User: The target is a DUF559 domain-containing protein from Brachybacterium nesterenkovii, and the binder is a nanobody.

Target sequence: MSHPVEVLCELAGMLGHADLVAAIDSTMSPSFALAGMTAERIRTHAETKGGFRHKRRLLSALADARPGVRSPGETFMRLILREAGFPEPEVAVEVWDPLARKRRYIDAGFREGNVGLEDDGDVHRVTRGAWRADEARRDGLATAGWVLRRMTGGDLPRPDAFLLRVRQAFLERGLDAPAPGDWRGRRLLVGAMDHEFSRRW

Starting nanobody: DVQLVESGGGVVQPGGSLRLSCVASGYTFSLSFMGWYRQAPGKEREKVAHINKDGSLWYADSAKGRFTISRDESKNTVYLQMNSLRPEDTAAYYCRATDASLEKTYWGQGTLVTVSS

Structure prediction before any mutation:
Amino acid sequence: MSHPVEVLCELAGMLGHADLVAAIDSTMSPSFALAGMTAERIRTHAETKGGFRHKRRLLSALADARPGVRSPGETFMRLILREAGFPEPEVAVEVWDPLARKRRYIDAGFREGNVGLEDDGDVHRVTRGAWRADEARRDGLATAGWVLRRMTGGDLPRPDAFLLRVRQAFLERGLDAPAPGDWRGRRLLVGAMDHEFSRRW
Amino acid sequence: DVQLVESGGGVVQPGGSLRLSCVASGYTFSLSFMGWYRQAPGKEREKVAHINKDGSLWYADSAKGRFTISRDESKNTVYLQMNSLRPEDTAAYYCRATDASLEKTYWGQGTLVTVSS
Repeated sequence: MSHPVEVLCELAGMLGHADLVAAIDSTMSPSFALAGMTAERIRTHAETKGGFRHKRRLLSALADARPGVRSPGETFMRLILREAGFPEPEVAVEVWDPLARKRRYIDAGFREGNVGLEDDGDVHRVTRGAWRADEARRDGLATAGWVLRRMTGGDLPRPDAFLLRVRQAFLERGLDAPAPGDWRGRRLLVGAMDHEFSRRW
Repeated sequence: DVQLVESGGGVVQPGGSLRLSCVASGYTFSLSFMGWYRQAPGKEREKVAHINKDGSLWYADSAKGRFTISRDESKNTVYLQMNSLRPEDTAAYYCRATDASLEKTYWGQGTLVTVSS
């Protein structure tokens, strides 16, 4: 029995596409996942339920949903990149940190060029310990050969600068990237509300 | 301008080895990436291996364990050591370099590798 899937069916009538994708990603998130919620289980429920209003919208958002996403900001980052013409990043990239001798996870990334992407949101590091831990993580990932690009709160409504930084990393790493003309003048994130709550669950 | 000249191609039996060289000349200080690509008859060009400015490496699955990319910075040369060659490795091999700041990509003219008995 999937109580979250009934909520998703209702939300399909209330949310725009990007917010609906984020809602679906949330049900498959490591932070909220219960008993193996998957895209297949959601699709099966929706199709077994029969015709209901907004079924097409739910199935469309489901096609864009991915497991392993930890926040709506990561969903929006993925959607912006895809709509801009970048390849779809791998979600939750595992990297060995040789300095700390442990595994790290990058929000999203491209293993071919070791280009990592991070949704930084409105990060206010509360303690010096948190700041030093972040610096140690960044140093470990850099030593493992990763270049990181961060998306911040200001990038969501105006992603051009972030996309240019990702493009520059792509070119440095010999990856093909879209030209700025491929994304400029287009709405890259359709159906997302500009709420601080949309970046956190 | 940057010019890339490949060498080291030839005909080799299956199981053999070849070492390809790509010498870069011109304004090479701004290059951010160098890589090896190949194109077999009737197929699209594919990346085989690359080396980034910071020394990090990448290999296609078809190359892992058999091919090694390396760089001699004093000679502006990138090598591809190809071991355990197979008939499927038969292709024209191309060197590519990228200047990310100028957004320019340079290709060599290629060197032919034929693996046949």

Where is the site?

Expert: It centres on the target's helical L171, E172 and R173 and the following loop, alongside E112 to N114, A144 and G145. Numbering is sequential along each chain, with no antibody scheme. All structures and outcomes here are computed predictions, untested by experiment. Each mutant is compared with the template, the best design so far.

User: Binder T98, in CDR3, grazes target L171. Does T to A at position 98 push predicted affinity up or down?

Expert: Down, and the mutant cannot be placed reliably on the target. Alanine may be too short to reach L171. The template stays.

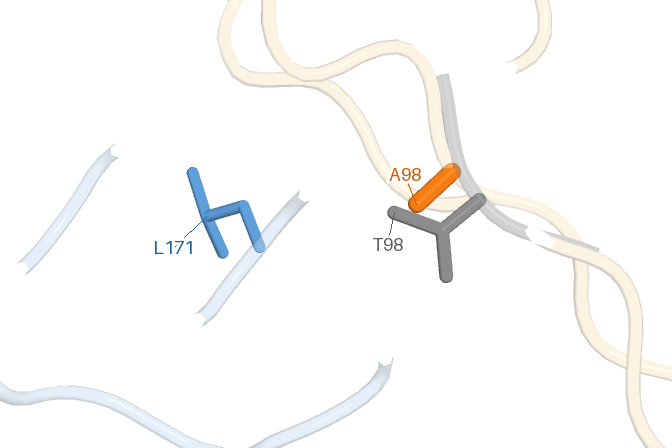
T to A at position 98 beside target L171, with the old side chain gray, the new one orange and target residues blue. Each close-up shows one of several predicted models, with close polar atoms joined by dashes; the text goes by what most predictions agree on, which may be fewer bonds.

User: Next come S to D at 56 in CDR2, and T to I at 98 and E to W at 103 in CDR3. S56 brushes target G145 and R173, T98 grazes L171, and E103 touches L171 and forms a salt bridge with R167. Would predicted binding be better or worse?

Expert: Far worse, with no dependable binding geometry, so we keep the template. Tryptophan cannot form that salt bridge, but any of the mutations could be responsible.

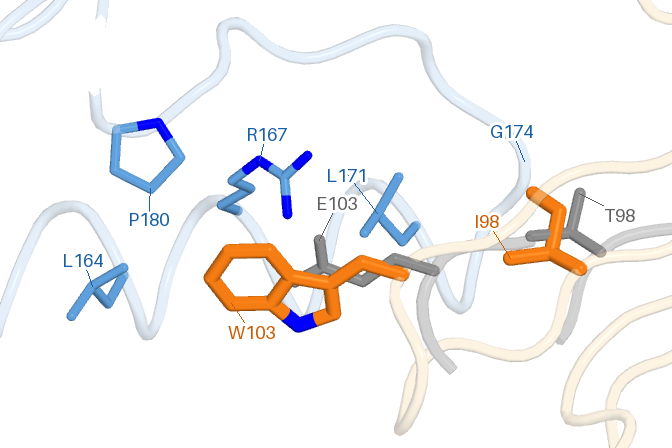
E to W at 103 and T to I at 98, near target R167 and L171.

User: Binder F33, in CDR1, lies against target R173 and G174, and A100, in CDR3, against L171 and E172. True or false: F to H at 33, A to F at 100 and E to F at 103 together weaken predicted binding.

Expert: True, greatly, and the placement is uncertain. Two added rings may crowd the helix while E103's charge is lost, though neither effect is isolated. The template stands.

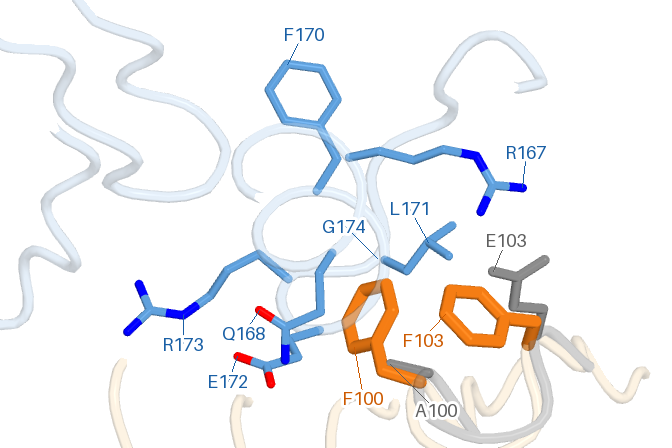
E to F at 103 and A to F at 100, overlaid on the template's pose near target R167, L171 and E172.

User: Binder D54, in CDR2, forms a salt bridge with target R173, while S56 and T98 make only glancing contact. What is your view of D to E at 54, S to N at 56 and T to R at 98: predicted affinity up or down?

Expert: Up, and this becomes the template. R98 rests on target L171, hydrogen-bonds to the L171 and L175 backbone, and pairs with D176. Binder N56 meets R173 and H50 bonds to its backbone, while N52 loosens its contact. E54 sits near the like-charged E172. Arginine's reach plausibly helps, but the mutations share the credit.

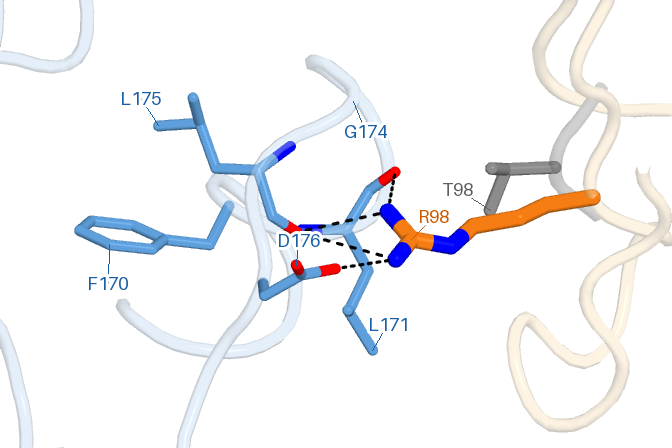
T to R at 98, with target L171, L175 and D176.

User: Binder W58, in CDR2, covers target E112 to N114 and hydrogen-bonds to the R111 and E112 backbone. Is predicted binding better or worse after W to I at position 58?

Expert: Much worse, and no trustworthy pose emerges. A small branched side chain probably cannot replace the broad ring along this stretch. W58 stays.

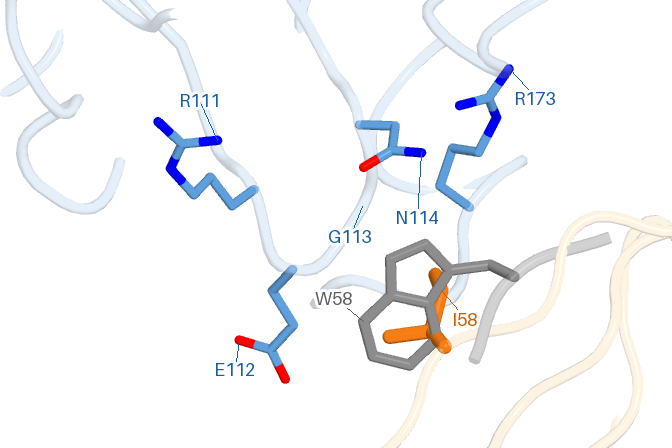
W to I at 58, with target R111 to N114.

User: In CDR3, R96 and R98 both pair with target D176 and bond to nearby backbone, while E103 skims R167. True or false: R to E at 96, R to S at 98 and E to D at 103 weaken predicted binding.

Expert: True, by a wide margin, with no reliable placement. Removing both positive charges and putting an acid near D176 is a likely cause. The template is unchanged.

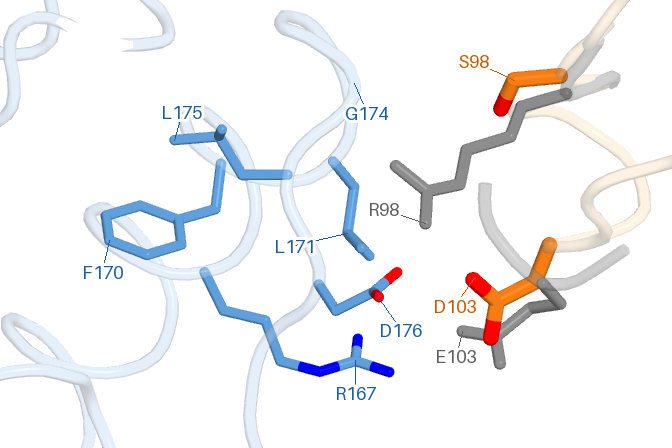
R to S at 98 and E to D at 103, overlaid on the template's pose near target R167, L171 and D176.

User: Binder N52, in CDR2, only brushes target E172 and R173. Which way does N to L at position 52 move predicted affinity?

Expert: Up, giving a new template. L52 settles against R173, probably because leucine suits the nonpolar stem of arginine. The pose shifts: binder S32 bonds to the E172 backbone, H50 switches from the backbone of R173 to that of E112, and E54 meets G145. N56 leaves R173, and R98 loses its bond to L175.

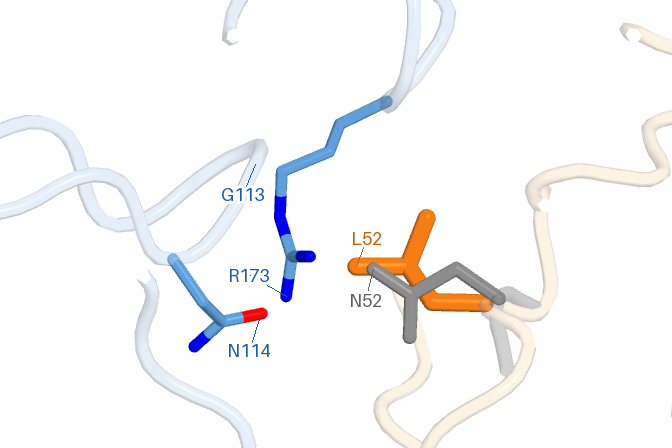
N to L at 52, with the old binder overlaid on the new pose near target G113, N114 and R173.

User: Binder E54 now touches target G145 and pairs with R173, R98 lies along L171 and E172, and A100 meets E172. Would E to W at 54, R to I at 98 and A to H at 100 make predicted binding better or worse?

Expert: Neither, it should be similar, so the template stays. W54 spreads over G145, E172 and R173, and H100 hydrogen-bonds to Q168 and E172. Those gains may offset the lost salt bridge and I98's faint contact with the helix.

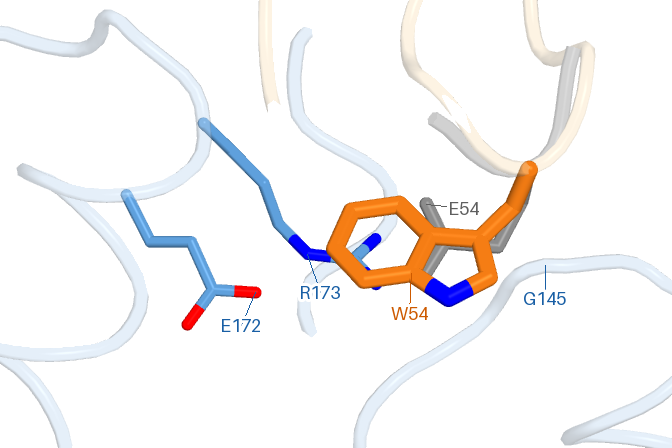
E to W at 54, with target G145, E172 and R173.

User: Binder L52 and E54 both engage target R173, and R98 rests on the helix. True or false: L to G at 52, E to R at 54 and R to N at 98 lower predicted affinity.

Expert: True, sharply, and the pose is unresolved. Glycine removes the leucine contact and R54 would face another positive charge, either of which might contribute. We keep the template.

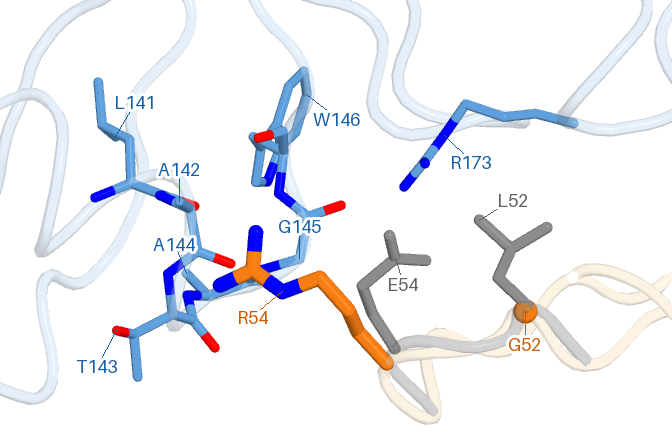
E to R at 54 and L to G at 52, overlaid on the template's pose near target G145 and R173.

User: Binder S32, in CDR1, bonds to the target's E172 backbone, H50, in CDR2, bonds to that of E112, and E54 pairs with R173. Do S to K at 32, H to Y at 50 and E to W at 54 send predicted affinity up or down?

Expert: Far down, without a credible pose, and the template holds. W54 is tolerated in an earlier mutant, so suspicion falls on the bulkier K32 and Y50, which may disrupt those backbone bonds.

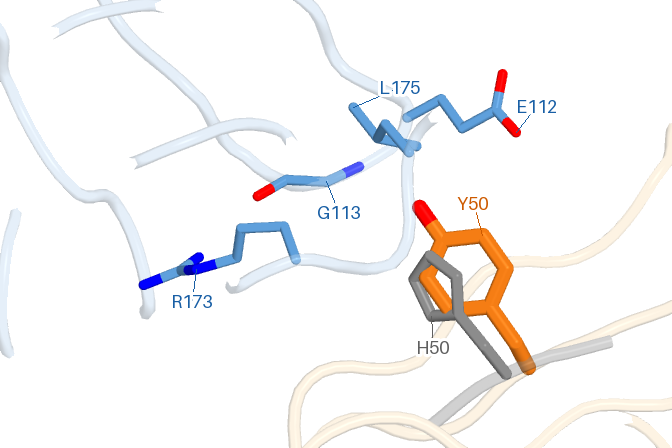
H to Y at 50, with target E112, G113, R173 and L175.

User: Binder R98 contacts target L171 and E172, while L57 in CDR2 and T105 in CDR3 have no lasting contact. Is predicted binding better or worse with L to T at 57, R to Y at 98 and T to S at 105?

Expert: Better, and this mutant becomes the template. Y98 lies on the same two residues, binder F33 gains contact with E172, and T57 and S105 stay clear of the target. A flat ring may suit the helix surface, though the other mutations could act indirectly.

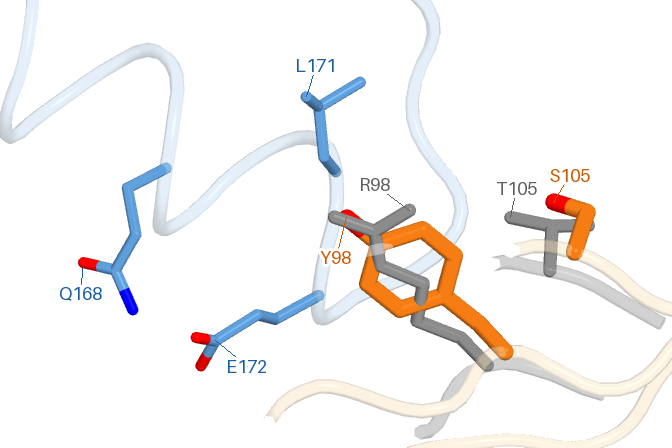
R to Y at 98 and T to S at 105, with target Q168, L171 and E172.

User: Binder H50 bonds to target E112, L52 leans on R173, and Y98 covers L171 and E172. True or false: H to F at 50, L to I at 52 and Y to S at 98 weaken predicted binding.

Expert: True, severely, and the model cannot settle on a pose. Phenylalanine's ring cannot make histidine's hydrogen bond and serine offers little surface, but their effects cannot be separated. The template remains.

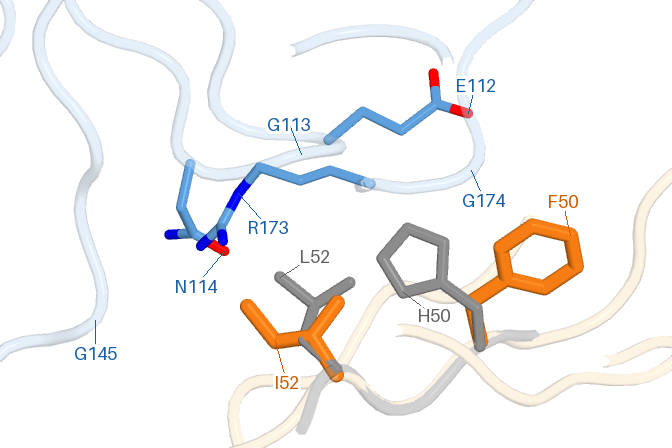
H to F at 50 and L to I at 52, overlaid on the template's pose near target E112 and R173.

User: With binder L52 on target R173, W58 on E112 and Y98 on the helix, do L to Y at 52, W to F at 58 and Y to G at 98 raise or lower predicted affinity?

Expert: They lower it, so the template stays. Y52 and F58 keep those partners, but G98 makes no stable contact. The pose shifts, and despite new contacts from binder H50, N56 and R96, both S32's bond and F33's contact with E172 go, as does framework K47's bond to G174. A weaker grip on the helix may explain the drop.

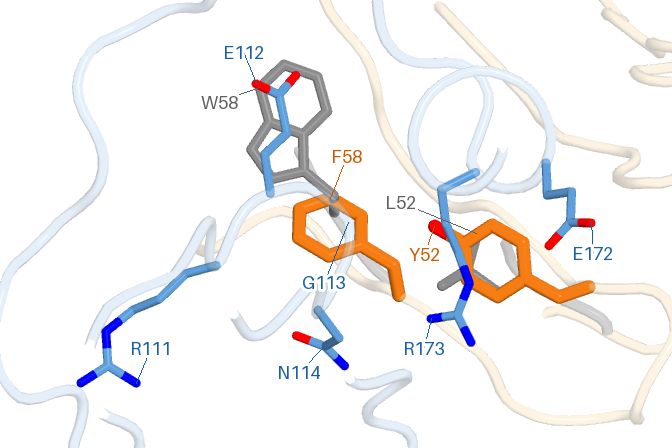
L to Y at 52 and W to F at 58, with target E112 and R173.

User: Binder S32 bonds to target E172, F33 spans E172 to G174, and Y98 covers L171 and E172. Better or worse predicted binding after S to Q at 32, F to M at 33 and Y to R at 98?

Expert: Worse, and the template is retained. Q32 keeps the bond and R98 regains the L171 and L175 backbone and D176, but M33 reaches only G174. As the pose shifts, E54 loses G145 and R173, and N56 loses N114. Since R98 appears in earlier improvements, losing the F33 ring may matter.

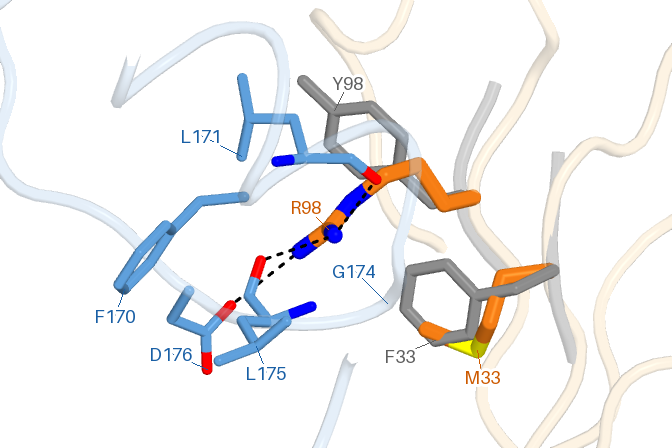
Y to R at 98 and F to M at 33, with the old binder overlaid on the new pose near target L171, G174 and D176.

User: Binder W58 sits against target E112. True or false: W to H at position 58 weakens predicted binding.

Expert: True, markedly, so W58 stays. Yet H58 still touches E112 and hydrogen-bonds to N114 and the R111 and E112 backbone, while binder H50 and L52 gain contacts too. The contacts do not explain this loss.

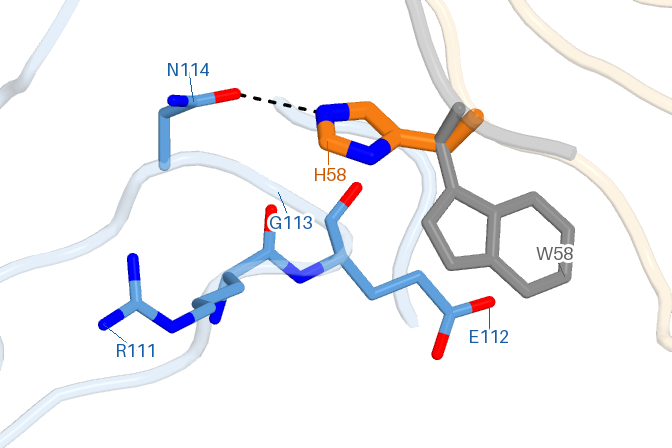
W to H at 58, with target R111 to N114.

User: Which design is best overall?

Expert: The template carrying L52, E54, N56, T57, Y98 and S105. It has a confidently modelled interface and is predicted to bind far better than the start.

Its sequence: DVQLVESGGGVVQPGGSLRLSCVASGYTFSLSFMGWYRQAPGKEREKVAHILKEGNTWYADSAKGRFTISRDESKNTVYLQMNSLRPEDTAAYYCRAYDASLEKSYWGQGTLVTVSS

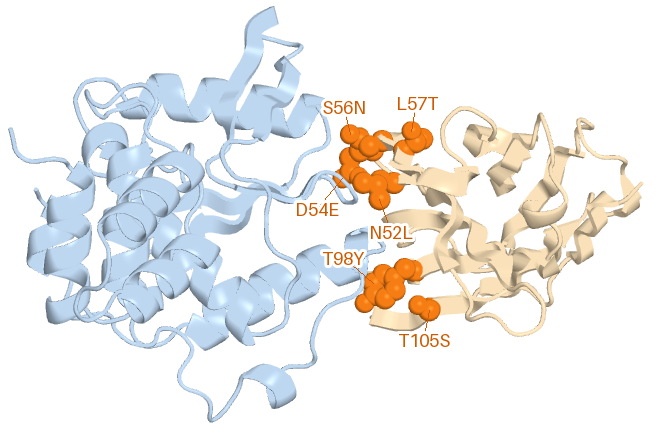
The final complex, with the target pale blue, the binder pale orange and side chains that differ from the start as orange spheres.

User: What does this target want from a binder?

Expert: The predictions favor covering target L171 to G174 with a large side chain at binder position 98, tyrosine in the best design, and an aromatic ring at 33. Target R173 suits leucine at 52, with glutamate at 54 as a charge partner, although that salt bridge appears replaceable. Around target E112, they favor tryptophan at 58, alongside H50's backbone hydrogen bond and K47's salt bridge. Small polar S32 and N56 add bonds to the E172 and A144 backbone.

They argue against replacing W58 or putting a very small residue at 98. Less certainly, because those mutations come in groups, they discourage larger rings at 50, positive charge facing R173 and negative charge facing D176.